# Shaping a minibinder against a bacterial Hsp90 activator homologue

The target is the bacterial Activator of Hsp90 ATPase homologue 1/2-like C-terminal domain-containing protein.

Target sequence: MTDREGKLTIEGDLAVLRFERRLPYPVEAVWAAITDPQQRGQWLGETTIDAREGGRIEMIPDGPGVPTEHKKMTGRIRVWDPPRVFEHEWHQPILAETGSVRYELTPDGEGTVLRFTHRGLTPRDGQGFLPGTHAFFDRMEAYLAGEPLPDWATRYQEVARSKNGGTNHA

Starting binder sequence: SEHKRKMDAAFKLYDEAAAILNKLRADPERAKEPEVIRLYNQTRELADDLYFGRKSVDEVTAQLEVLLAETKAAAA

The two are predicted to dock like this:
């Protein structure tokens, strides 16, 4: 039930963020949405990618309301195994550690199961990224469905309230 | 734009505080001090507040100026 909503767990000194989303599209379509800069730019952010193991990736997330130099994601590609596995480093100025993200696609009948992992987050950074990543995947699903994309900041706030129940009680 | 310039200035204050705190934390004896731990955690939280839009840039700037002064005092 909660795999779609994402889950943050502690592994050693760091946290791991995981999502599992079942998508009613062929693997190749989901792969393109995640890796093609034109498609990826619709739901996640403007991307420059050297699509190979060891290649560099840069992405400007389309949601956080800070200037580019304070949100730009950079990394090296660790795994490039189309159309199944895409893994790359994930560094942003606000993150304490450089971590990694991994997209794993598995055919499931006519559809695809996406398993996403973001490792190397501190617990604090993971708490912030859980609703943010959820909001981006909701935007990806709307993109694939040909529907209007939810505003990231609005969706972030809705998801954050839902997951924490308005966490600060005085 | 004015908003971008304010954000750039706020992140410059963050970067300055973080640099001092990272230098303090490189010394294992200083890294254990409750004040150094508090300053580090609070400085990081303010950067998150900008990124996720939880506080205004003016509010974060004011708080970073206080934390930077405290950080410089702790480093002296």
């Amino acid at each position: 039930m909660t795999d779609r909503e994402g889950k943050l767990t502690i592994e050693g000194d760091l946290a791991v963020l995981r999502f599992e989303r079942r998508l009613p599209y062929p693997v190749e379509a989901v792969w393109a949405a995640i890796t093609d800069p034109q498609q990826r730019g619709q739901w996640l952010g403007e991307t420059t990618i050297d699509a190979r193991e060891g290649g560099r990736i840069e992405m400007i997330p389309d949601g956080p309301g800070v200037p580019t130099e304070h949100k730009k994601m950079t990394g090296r590609i660790r795994v490039w195994d189309p159309p199944r596995v895409f893994e790359h480093e994930w560094h942003q100025p606000i993150l304490a550690e450089t971590g990694s993200v991994r997209y794993e696609l598995t055919p499931d009948g006519e559809g695809t199961v996406l398993r996403f992992t973001h490792r190397g987050l501190t617990p604090r950074d993971g708490q912030g990224f859980l609703p943010g990543t959820h909001a981006f995947f909701d935007r990806m699903e709307a993109y694939l469905a040909g529907e209007p994309l939810p505003d990231w900041a609005t969706r972030y706030q809705e998801v954050a309230r839902s997951k924490n129940g308005g966490t600060n009680h005085a | 734009s004015e908003h971008k310039r304010k954000m750039d200035a706020a992140f410059k204050l963050y970067d300055e505080a973080a640099a001092i705190l990272n230098k303090l934390r490189a010394d294992p004896e200083r890294a254990k001090e409750p004040e150094v731990i508090r300053l580090y955690n609070q400085t990081r939280e303010l950067a998150d507040d900008l990124y996720f839009g939880r506080k205004s840039v003016d509010e974060v700037t004011a708080q970073l100026e206080v934390l930077l002064a405290e950080t410089k005092a702790a480093a002296a």

All structures and effects on binding here are computed rather than measured, and are at best reasonable guesses.

## Helices 1 and 3 of the binder

For the variant with leucine in place of Met7 and aspartate in place of Asn41, predicted affinity holds roughly steady. Met7, in helix 1, rests on the target's Val66 and Pro67, which leucine only grazes. Position 41, in helix 3, brushes target Arg124 with either side chain. The starting design remains the incumbent, the best design so far and the basis for the next variant.

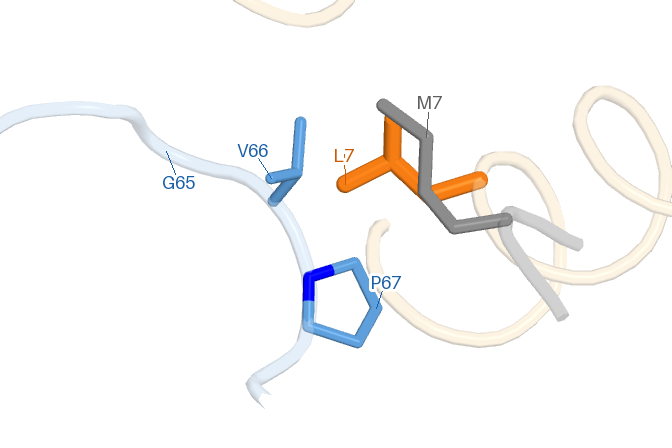
Leucine (orange, new) in place of Met7 (gray, old), beside target Gly65, Val66 and Pro67 (blue). Throughout, dashed lines are the polar contacts of just the one model drawn; the description keeps to bonds found in a majority of the models.

Were the binder to take on tyrosine in place of Phe11 and tryptophan in place of Tyr51, the predicted result would be a loss of binding. Phe11 lies against target Val66 and His70, while Tyr51 sits among target Pro64, Lys71 and Ile94 and hydrogen-bonds to Gln92. The variant cannot be placed reliably, so its contacts offer no explanation.

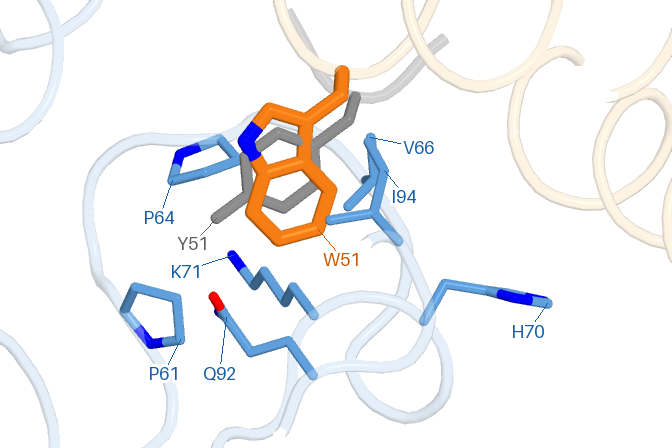
Tryptophan in place of Tyr51, with target Pro64, Lys71, Gln92 and Ile94.

With tyrosine in place of Ala47 and tryptophan in place of Phe52, modelled binding moves sharply upward. Ala47 hardly reaches target Ile94, whereas tyrosine presses on both Ile94 and His70 and hydrogen-bonds to the histidine. Trp52 keeps the old contacts with target Gly128, Phe129 and Tyr156, adding Ile94 and Trp152. The larger rings probably bury enough surface to outweigh a few lost contacts, including binder Glu45's salt bridge to target Arg124. Both changes are carried forward.

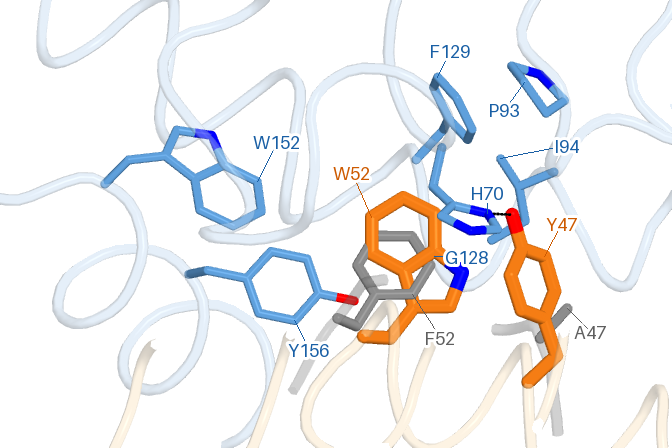
Tyrosine in place of Ala47 and tryptophan in place of Phe52, with target His70, Ile94, Phe129 and Tyr156.

## The target's Ile94 loop and nearby charges

Once phenylalanine in place of Arg44 and lysine in place of Asp48 are introduced, the design is predicted to bind more tightly. Position 44 trades a hydrogen bond to the target's Ile94 backbone for nonpolar contact with Ile94 and Ala96. Asp48 pairs with target Arg124; lysine instead pairs with Asp125 and leans on Ile94. The binder's Glu45 and Asp49 take over Arg124, so both target charges have partners. This variant becomes the incumbent.

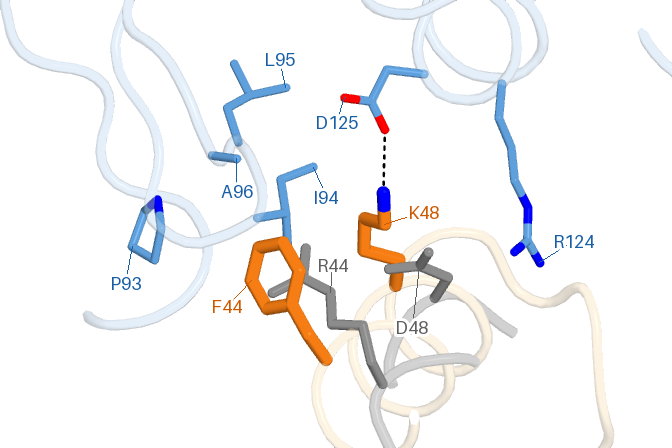
Phenylalanine in place of Arg44 and lysine in place of Asp48, with target Ile94, Ala96, Arg124 and Asp125.

One would expect the variant with tyrosine in place of Phe11 and arginine in place of Phe44 to bind more weakly than the incumbent. Tyr11 keeps the same target neighbours, Val66, Pro67 and His70. Arg44 hydrogen-bonds to the backbone of target Pro93 and Ile94 but gives up the ring's packing. That trade may be the cost, although binder Lys48, Trp52 and Arg54 also lose contacts.

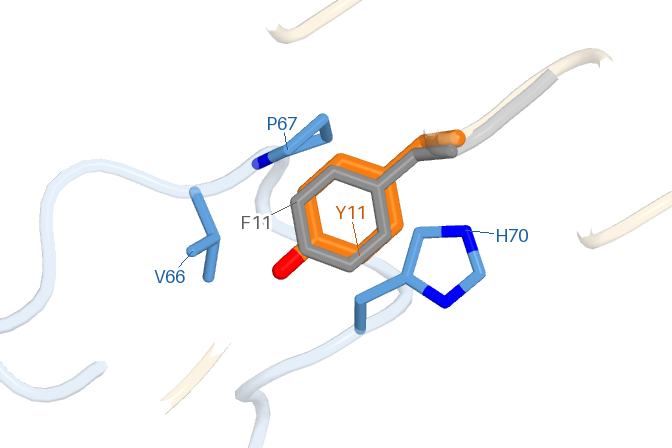
Tyrosine in place of Phe11, with target Val66, Pro67 and His70.

## The target surface around Pro64 and Gln92

Valine in place of Phe44, with leucine in place of Tyr51, is a large predicted loss for binding. Valine reaches target Ile94 but not Ala96. Leucine touches target Pro64 and Trp152 but cannot hydrogen-bond to Gln92. The binder shifts, taking its Phe11 off its usual partners, which suggests that one or both replaced rings help hold it in position.

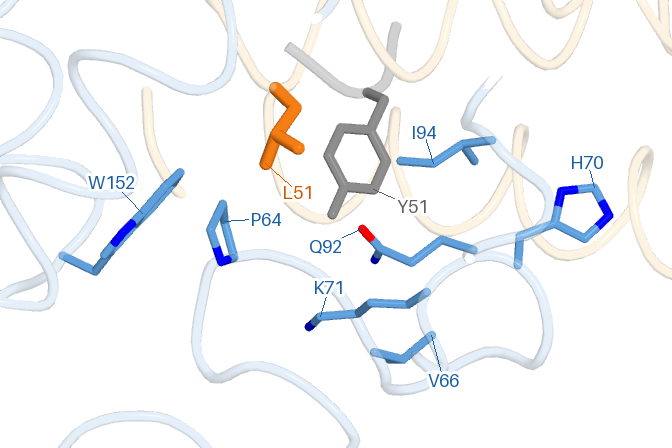
Leucine in place of Tyr51, with target Pro64, Gln92, Ile94 and Trp152.

For the variant with alanine in place of Glu45 and arginine in place of Tyr51, computed affinity declines steeply. No dependable arrangement of the complex emerges. Alanine cannot keep the salt bridge to target Arg124, and arginine would bring positive charge near target Lys71; either could contribute.

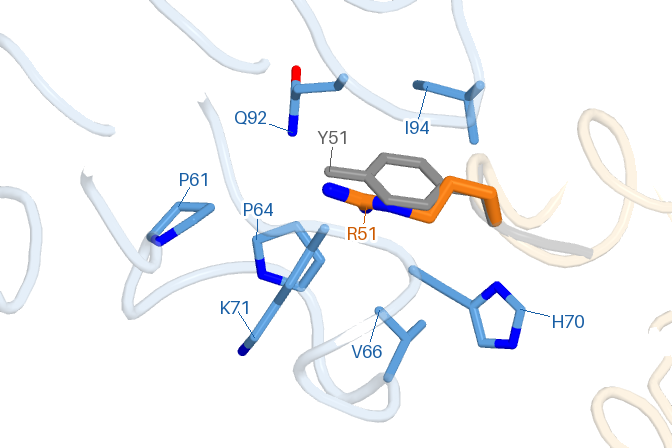
Arginine in place of Tyr51, overlaid on the incumbent's pose, with target Pro64, Lys71 and Gln92.

Were the binder to carry leucine in place of Asp15 and phenylalanine in place of Tyr51, a large loss of binding would be expected. The new placement is uncertain, but each change removes a hydrogen-bonding group: the carboxylate that meets target His70 and the hydroxyl that meets target Gln92. The pair cannot show what the hydroxyl alone is worth.

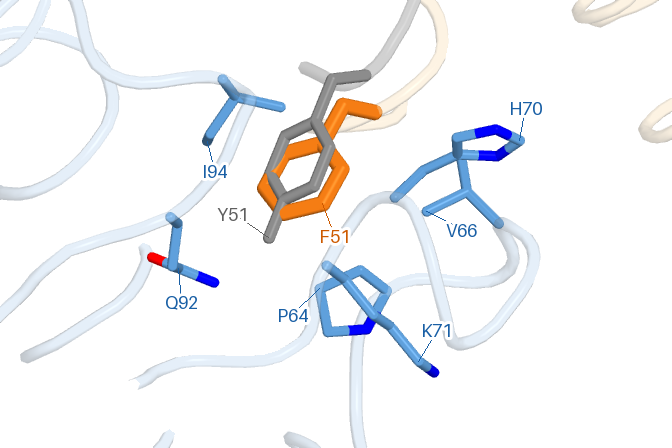
Phenylalanine in place of Tyr51, with target Pro64, Gln92 and Ile94.

## The flanks at target His70 and Arg124

After tryptophan in place of Phe11 and methionine in place of Arg54, modelled binding moves far downward. Trp11 touches the same target residues as phenylalanine, though binder Tyr47 moves its hydrogen bond to the backbone of target His70. Arg54, in a binder loop, lies along target Arg124 and bonds to its backbone despite their like charges. Methionine rests on target Tyr156 instead, and losing that backbone bond is one plausible cost.

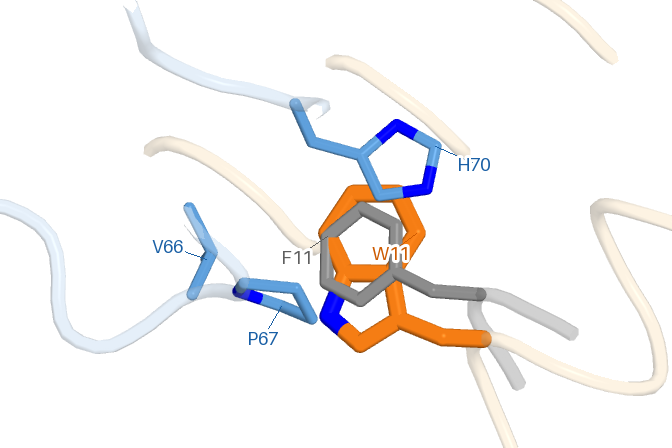
Tryptophan in place of Phe11, with target Val66, Pro67 and His70.

Once it has histidine in place of Tyr51 and phenylalanine in place of Trp52, the design becomes a much weaker binder in the prediction. Histidine bonds to the target's His70 backbone but loses Pro64, Lys71 and Gln92. Phe52 retains target Ile94, Gly128 and Phe129 while losing both packing and a backbone hydrogen bond with Tyr156. The smaller rings seem to span the site less well.

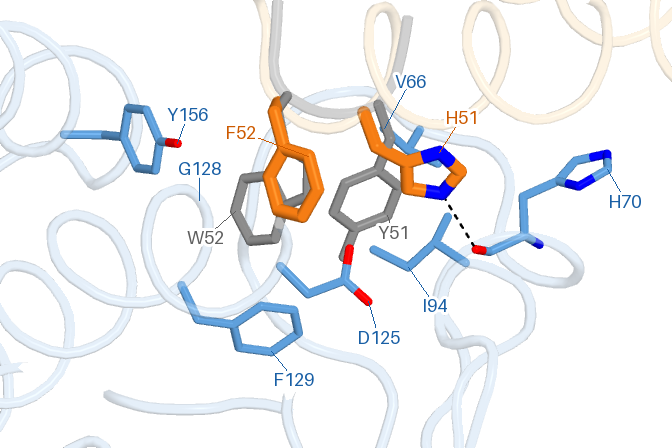
Histidine in place of Tyr51 and phenylalanine in place of Trp52, with target His70, Ile94, Phe129 and Tyr156.

One would expect the variant with lysine in place of Asp15 and glutamine in place of Asp49 to bind far more weakly. Asp15 sits near target Glu69, so reversing its charge looks attractive. However, it also hydrogen-bonds to target His70, and neutral glutamine cannot replace Asp49's salt bridge to target Arg124. Without a trustworthy structure, these explanations remain tentative.

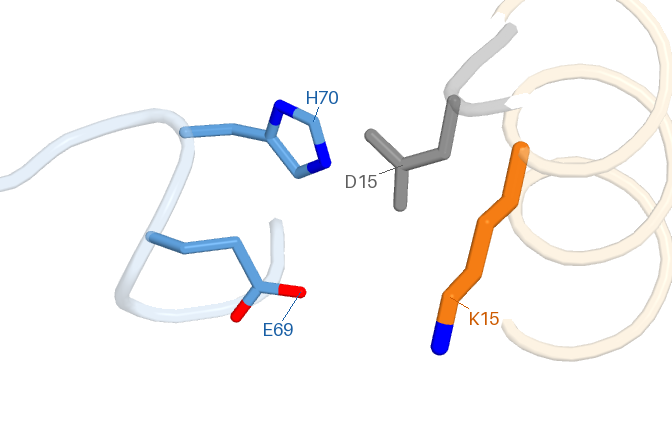
Lysine in place of Asp15, with target Glu69 and His70.

Glutamine in place of Tyr51, together with lysine in place of Arg54, is a large loss for computed binding. Again the binder finds no reliable position. Glutamine offers hydrogen bonding without a ring, and lysine offers charge without arginine's broad guanidinium group, so polarity and charge alone appear insufficient at one or both sites.

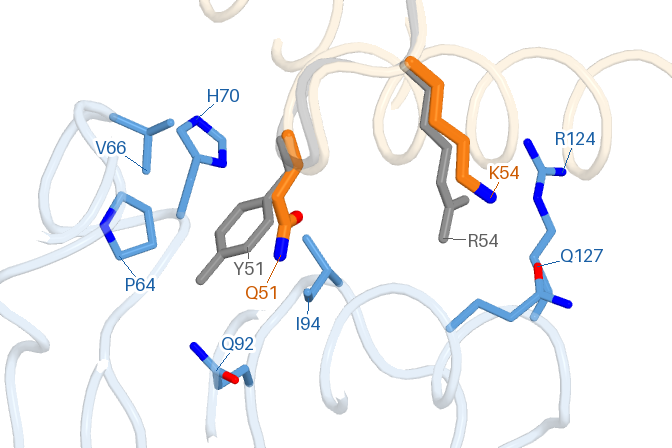
Glutamine in place of Tyr51 and lysine in place of Arg54, overlaid on the incumbent's pose, with target Gln92, Ile94 and Arg124.

For the variant with glycine in place of Phe11 and glutamate in place of Asp15, predicted affinity declines. Glutamate keeps the bond to target His70 and stays near Glu69. Glycine gives up nearly all the ring's contact with target Val66, Pro67 and His70, and it tends to destabilize helices. It seems the likelier cause, though binder Asp49 also loses its salt bridge.

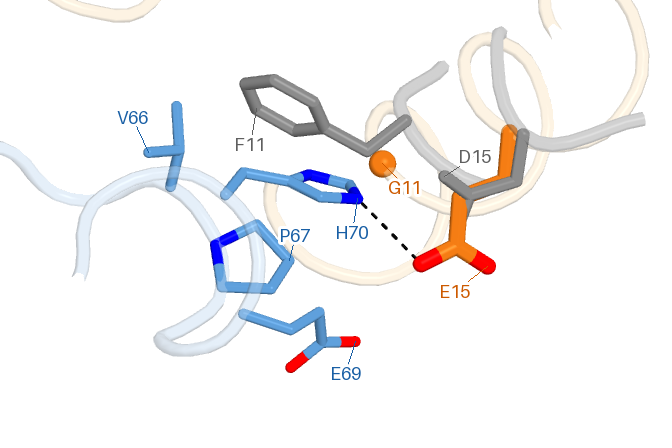
Glycine in place of Phe11 and glutamate in place of Asp15, with target Val66, Pro67, Glu69 and His70.

Were the binder to take on leucine in place of Phe11 and lysine in place of Arg54, the modelled result would be a large loss of binding. Leucine keeps the ring's partners, but binder Tyr14 and Asp15 let go of target His70. Lysine leaves target Arg124 and finds no lasting partner. Both flanks appear to loosen.

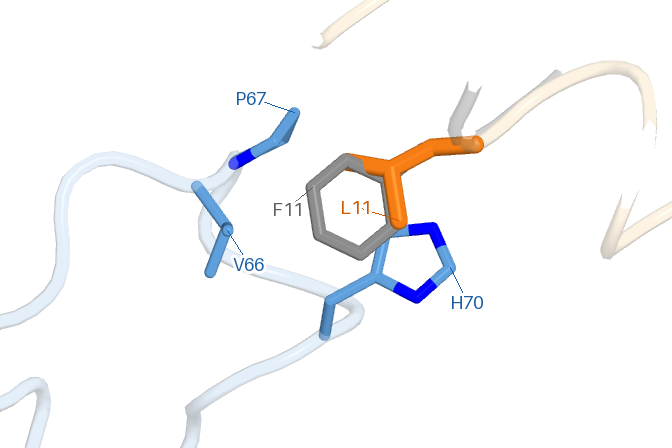
Leucine in place of Phe11, with target Val66, Pro67 and His70.

## The aromatic face of helix 3

With alanine in place of Phe44 and valine in place of Tyr51, computed binding falls far below the incumbent's. Alanine makes no stable target contact. Valine touches target Val66 and Ile94 but misses Pro64, Lys71 and Gln92, and binder Tyr14 and Asp15 again lose target His70. These side chains are probably too short to fill the interface.

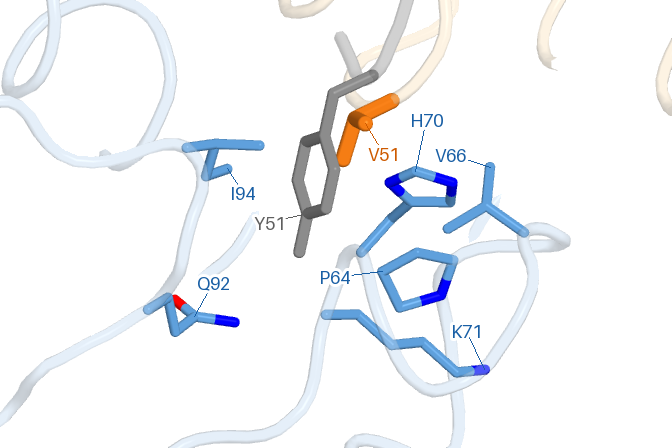
Valine in place of Tyr51, with target Pro64, Val66, Gln92 and Ile94.

Once arginine in place of Phe44 and phenylalanine in place of Trp52 are introduced, the design is predicted to bind much more weakly. Arginine again swaps packing for bonds to the target's Pro93 and Ile94 backbone. Phe52 loses target Ile94 and the backbone hydrogen bond with Tyr156. Both changes withdraw packing from Ile94, which may explain the drop.

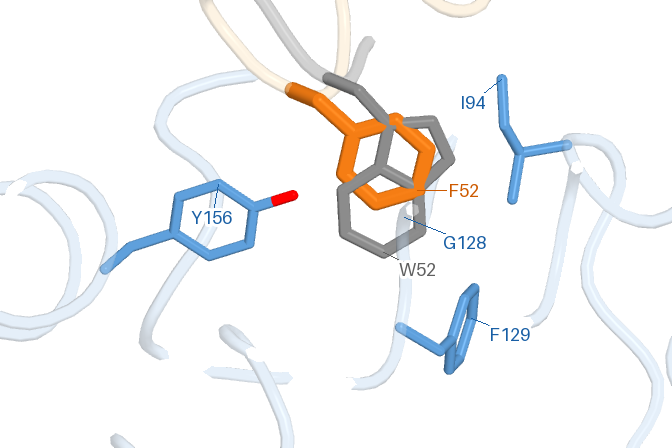
Phenylalanine in place of Trp52, with target Ile94, Gly128, Phe129 and Tyr156.

## The whole interface

The best design overall differs from the start by Phe44, Tyr47, Lys48 and Trp52. It is predicted to bind far better, and its interface is modelled with confidence.

Final binder sequence: SEHKRKMDAAFKLYDEAAAILNKLRADPERAKEPEVIRLYNQTFELYKDLYWGRKSVDEVTAQLEVLLAETKAAAA

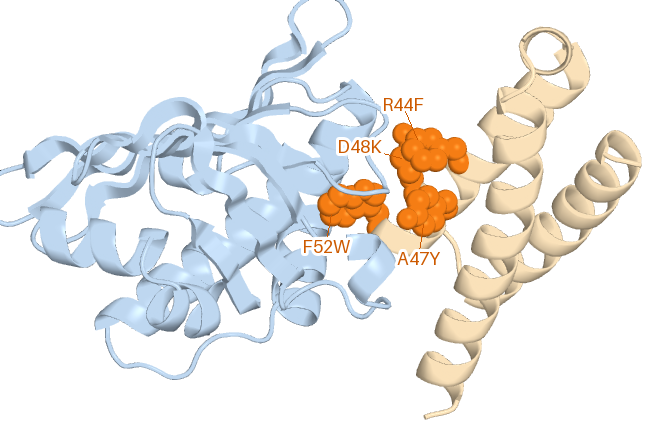
The final complex, with the target pale blue, the binder pale orange and side chains that differ from the start as orange spheres.

The predictions favor large aromatic side chains on helix 3, gathered around target Ile94. Binder Phe44 also covers target Ala96, and Trp52 covers target Gly128, Phe129 and Tyr156. Tyrosines at 47 and 51 combine packing with hydrogen bonds to target His70 and Gln92, respectively.

Around this core, they favor Lys48 opposite target Asp125, acids at 45 and 49 opposite target Arg124, and Arg54 at that arginine's backbone. On helix 1, Phe11 covers target Val66 and Pro67 and joins Tyr14 and Asp15 at target His70.

They argue against shrinking the rings, returning arginine to position 44, removing the acids, or replacing Phe11, Tyr51 or Arg54. Every variant carries two changes, so each preference for a single residue is an inference.